Designing a nanobody against a Cyclobacterium gamma-glutamylcyclotransferase family protein

Target sequence: MAAVGNLFVYGTLRKGFSHPMAKILEERCQYLGTGTIQGRLFDRGPYPVAVLSPDPEHFVHGDVYALSTEERMLALMDDYEGVGEWLKTGVRFERKQIRVVLADGSRTTAWAYLHSGYTDHFVPIPGGDYLAFKRR

Starting nanobody: QVQLVESGGGLVQAGGSLRLSCAASGYTVSTNAMGWYRQAPGKERELVAGIVGSYGILYYADSVKGRFTISRDNAKNTVYLQMNSLKPEDTAVYYCAAWSRRRPTADYWGQGTQVTVSS

The site includes helical target residues (P20, M21, I24, E27, R28, L76 and D79 to E81) and nearby loops carrying T12, F17, P46 and Y47. The nanobody's CDR2 lies against the helices, while CDR3 reaches toward the loops. Numbering runs sequentially along each chain and follows no antibody scheme.

All structures and binding effects here are computed and await testing at the bench. Each trial modifies the best design so far, called the parent.

Trial 1. Problem: What does R to P at position 103, in CDR3, do? Solution: It is predicted to be harmless, and the parent stays. Arginine rests against target P46, whereas proline only grazes target T12 and P46. The long, charged side chain appears to contribute little here.

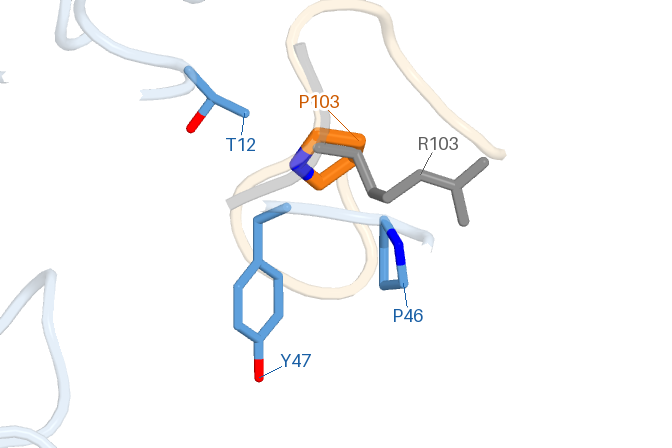
R to P at binder position 103, with the old side chain gray, the new one orange, and target T12, P46 and Y47 blue. Only one of the repeated predictions is pictured each time, with dashes for its possible hydrogen bonds; the discussion ignores those that don't recur across predictions.

Trial 2. Problem: How does the binder fare with G to P at position 53 in CDR2 and P to R at position 104 in CDR3? Solution: It ranks far lower, and the pair is dropped. In the parent, G53 skims target D79 and P104 lies against target T12 and F17. The variant cannot be placed reliably, so its contacts are unknown. Stiffening one loop or removing a well-seated ring from the other could be responsible.

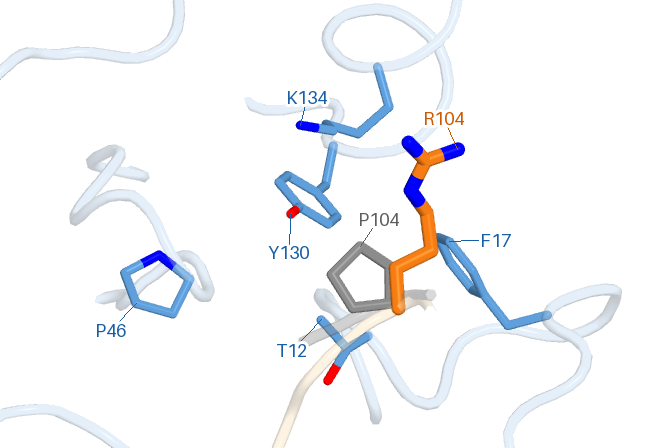
P to R at binder position 104, with target T12, F17 and P46.

Trial 3. Problem: What follows from I to P at position 57, in CDR2? Solution: The substitution is predicted to impair binding and is not kept. Isoleucine touches target M21, I24 and L76; proline reaches only the last two. Binder S54 also loses its backbone hydrogen bond to target D79, and binder Y55 its packing there, suggesting that the ring disturbs the neighbouring loop in this parent.

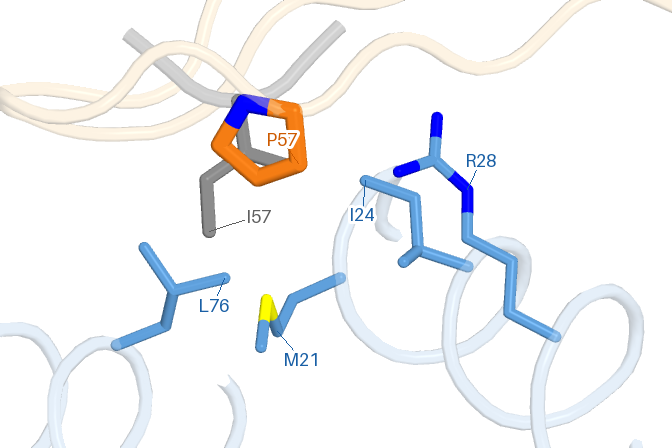
I to P at binder position 57, with target M21, I24, R28 and L76.

Trial 4. Problem: What about G to S at position 50, at the start of CDR2? Solution: This is a poorer predicted binder, so glycine stays. Serine presses on target P20, which glycine only brushes, but binder L47 loses that same proline and binder V52 loses target M21. New contacts elsewhere do not compensate. Even a small side chain may crowd this hydrophobic patch.

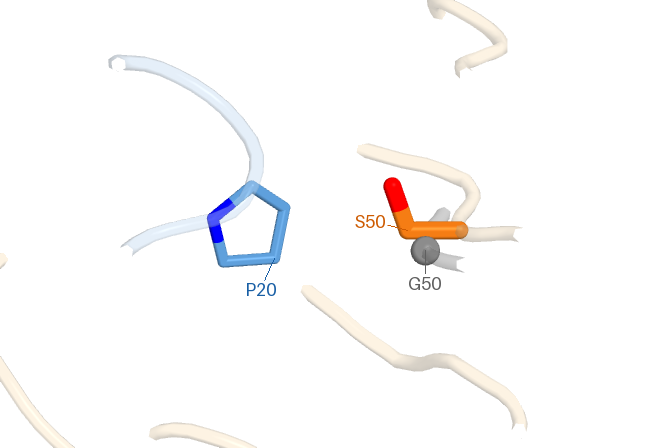
G to S at binder position 50, beside target P20.

Trial 5. Problem: What happens with L to T at position 58 in CDR2 and S to E at position 100 in CDR3? Solution: The pair is predicted to improve binding and gives the new parent. Binder position 58 hydrogen-bonds to target R28 through its backbone with either side chain, and position 100 has no stable target contact before or after. The contacts do not explain the gain, and neither substitution can be credited alone.

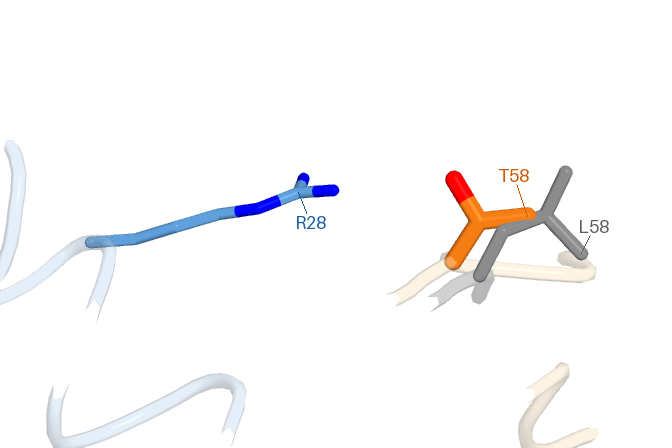
L to T at binder position 58, beside target R28.

Trial 6. Problem: Within CDR3, what is the effect of W to H at position 99 with R to L at position 102? Solution: The design ranks lower and is set aside. Histidine keeps tryptophan's contacts with target H19 and P20, though with a smaller ring. Leucine gives up arginine's salt bridge to target E81, while adding packing on target Y80 and E81 and a backbone hydrogen bond to Y80. The cost cannot be assigned to either substitution.

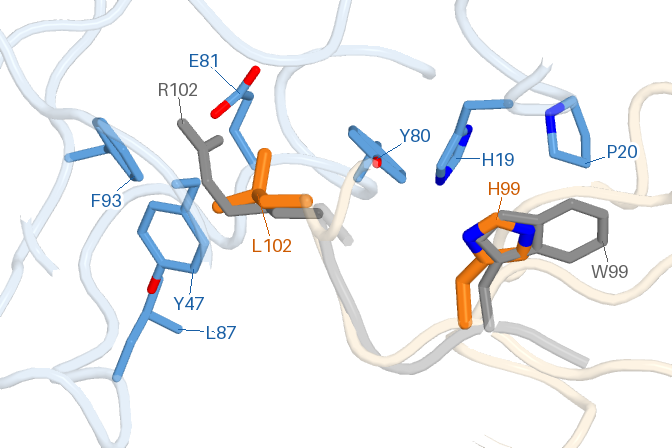
W to H at binder position 99 and R to L at position 102, with target H19, P20, Y47, Y80, E81 and F93.

Trial 7. Problem: How does V to I at position 29, in CDR1, combine with I to P at position 57? Solution: The design ranks about level with the parent, which stays. Binder position 29 makes no lasting target contact either way. Proline keeps target I24 and L76 but loses R28. In this parent, I57 already lacks its contact with target M21, which may be why proline is now tolerated.

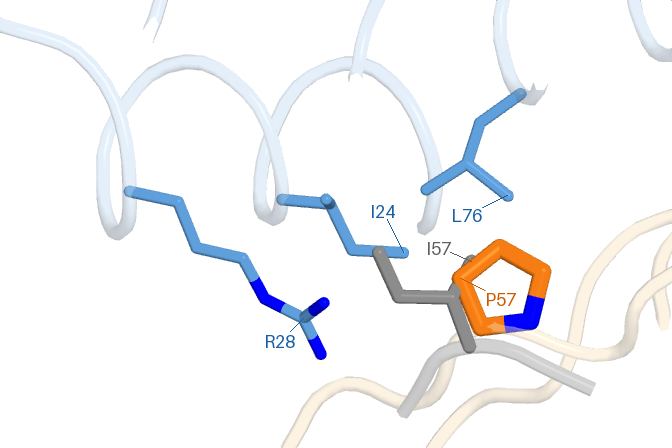
I to P at binder position 57, with target I24, R28 and L76.

Trial 8. Problem: What if CDR2 takes G to T at position 53 and Y to P at position 55? Solution: Together they are predicted to be harmful, and neither is kept. Threonine gains packing against target Y80, but proline loses tyrosine's contacts with target L76 and D79. Binder S54 also stops hydrogen-bonding to target D79. Releasing that aspartate probably outweighs the new packing.

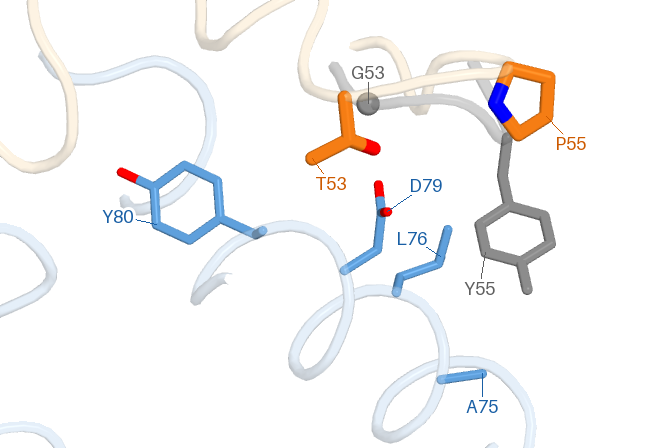
G to T at binder position 53 and Y to P at position 55, with target A75, L76, D79 and Y80.

Trial 9. Problem: What comes of Y to D at position 59 in CDR2 with R to V at position 102 in CDR3? Solution: The result is a far poorer predicted binder and is discarded. Aspartate loses tyrosine's packing on target K23 and brings a negative charge near target E27. Valine touches target Y47 and Y80 but lacks arginine's contact with F93 and salt bridge to E81. Repulsion and shorter reach may both contribute.

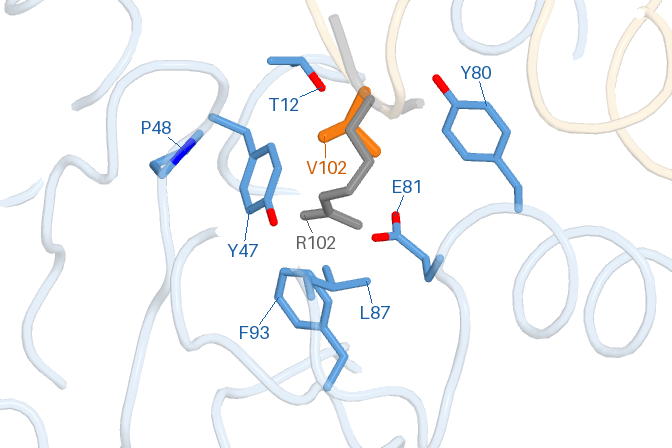
R to V at binder position 102, with target Y47, Y80, E81 and F93.

Trial 10. Problem: Where do S to R at position 54 and I to P at position 57, both in CDR2, leave the design? Solution: It ranks higher and becomes the parent. Arginine keeps the backbone hydrogen bond to target D79 and replaces serine's side-chain hydrogen bond with a salt bridge and packing. Proline again holds target I24 and L76. Given the level result in trial 7, the charge pair is the likelier cause, although arginine is not tested alone.

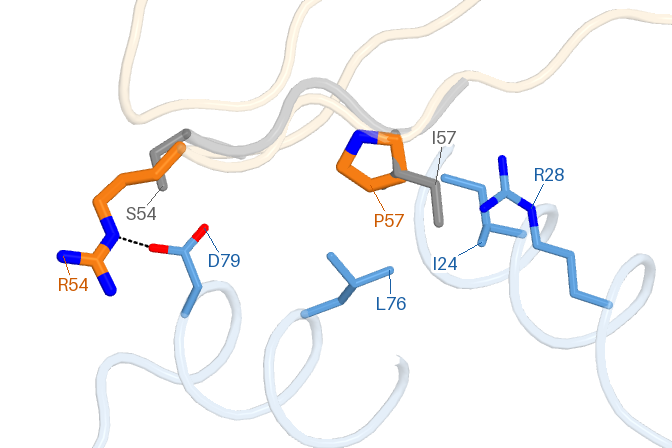
S to R at binder position 54 and I to P at position 57, with target I24, R28, L76 and D79.

Trial 11. Problem: What does R to K at position 103 do in CDR3? Solution: Predicted binding is essentially unchanged, and the parent stays. Lysine lies against target P46 just as arginine does. Both are long, flexible and positive, so the target probably meets much the same surface.

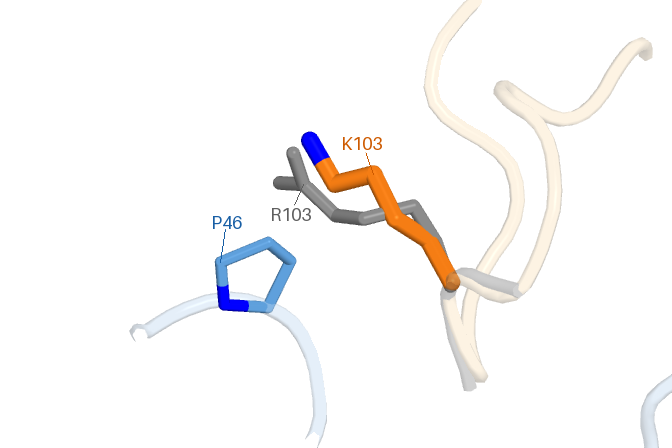
R to K at binder position 103, beside target P46.

Trial 12. Problem: And what of R to H at position 103? Solution: This substitution is predicted to be helpful and is carried forward. Histidine contacts target P46, as arginine does, so the contacts alone do not explain the gain. Aromatic rings often stack well on proline, which might set histidine apart from the arginine, lysine and proline seen at this position.

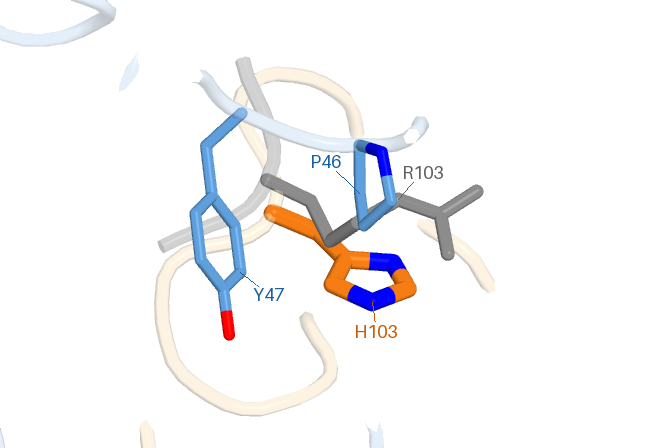
R to H at binder position 103, with target P46 and Y47.

Trial 13. Problem: How does R to I at position 102, in CDR3, compare with the parent? Solution: It ranks about the same, and arginine is retained. Isoleucine packs against the same target residues, Y47, Y80, E81 and F93, exchanging the E81 salt bridge for a backbone hydrogen bond to Y80. This largely aromatic pocket seems not to require a charge, so the lost salt bridge alone is unlikely to explain trials 6 and 9.

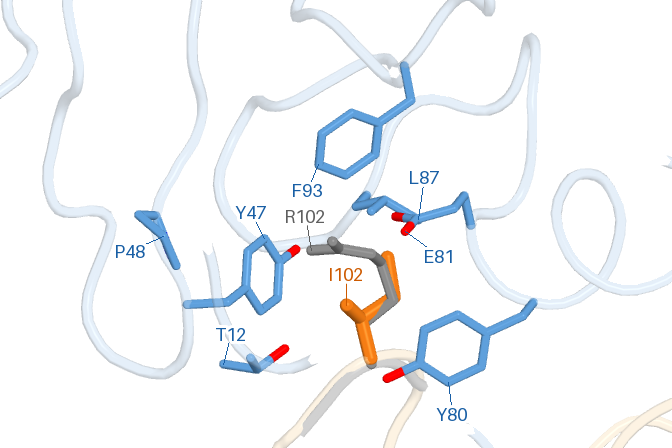
R to I at binder position 102, with target Y47, Y80, E81 and F93.

Trial 14. Problem: What results from Y to I at position 59 in CDR2 and R to K at position 101 in CDR3? Solution: The pair is predicted to be harmless, leaving the parent in place. Isoleucine keeps target K23 and I24 and adds P20. Lysine preserves the hydrogen bond to target D79's backbone, but packs on target G82 and E85 in place of the E85 salt bridge. Elsewhere, binder E100 gains a salt bridge to target K88, while binder R54 and Y55 lose packing on target D79. Gains and losses plausibly cancel.

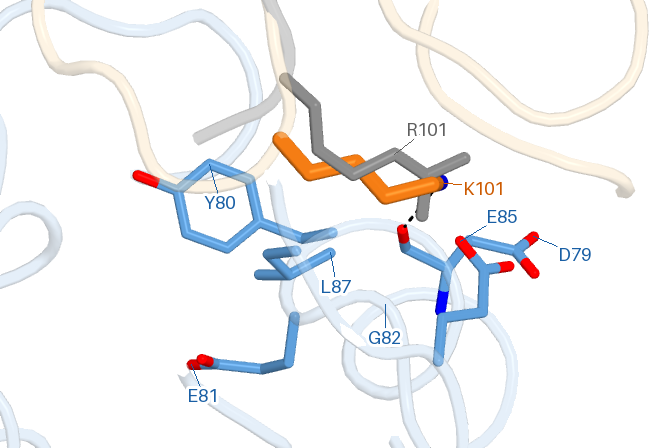
R to K at binder position 101, with target D79, G82 and E85.

Trial 15. Problem: What happens when CDR2 receives R to W at position 54 and P to G at position 57? Solution: The substitutions are predicted to impair binding and are dropped. Tryptophan keeps the backbone hydrogen bond to target D79 but loses the salt bridge and packing, while glycine scarcely reaches target I24 and L76. Binder Y55 and Y59 lose packing too, suggesting that the loop as a whole sits less snugly.

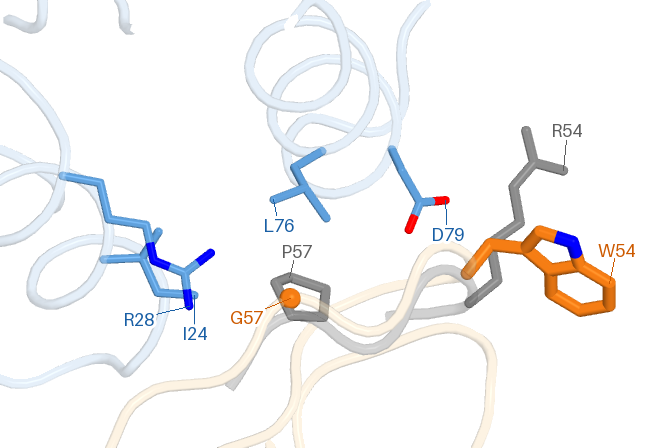
R to W at binder position 54 and P to G at position 57, with target I24, R28, L76 and D79.

The best design overall comes from trial 12. It carries S to R at position 54, I to P at position 57, L to T at position 58, S to E at position 100 and R to H at position 103. It is a far better predicted binder than the start, and its interface is modelled with confidence.

Final nanobody: QVQLVESGGGLVQAGGSLRLSCAASGYTVSTNAMGWYRQAPGKERELVAGIVGRYGPTYYADSVKGRFTISRDNAKNTVYLQMNSLKPEDTAVYYCAAWERRHPTADYWGQGTQVTVSS

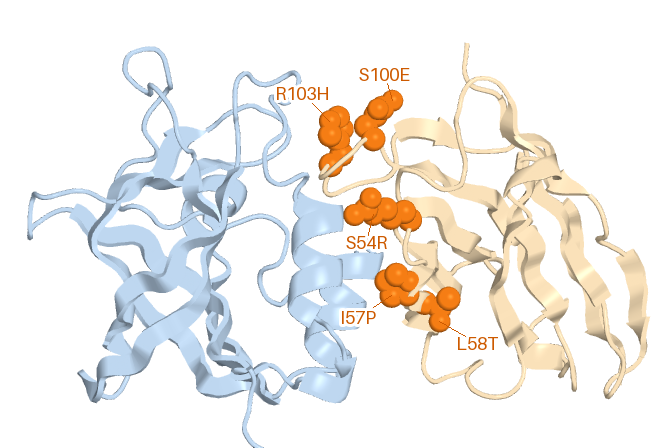
The final complex, with the target pale blue, the binder pale orange and the side chains that differ from the start as orange spheres.

What does this target want from a binder? In CDR2, the predictions favor a firm hold on target D79, with arginine at binder position 54 pairing with its charge and Y55 packed alongside. Binder V52, P57 and Y59 cover the hydrophobic patch of target P20, M21, I24 and L76, where side chains with nonpolar surface appear to suit. Binder position 58 reaches target R28 through its backbone, and framework K65 pairs with target E27.

In CDR3, the predictions favor histidine at position 103 against target P46, and accept either arginine or isoleucine at position 102 among target Y47, Y80 and F93. The best design also keeps binder W99 on target H19 and P20, binder R101 paired with target E85, and binder P104 on target T12 and F17.

The predictions disfavor serine in place of binder G50. With less certainty, because these substitutions come in pairs, they also argue against replacing binder G53, Y55, W99 or P104, putting tryptophan at position 54 or glycine at position 57, and placing a negative charge at position 59 beside target E27.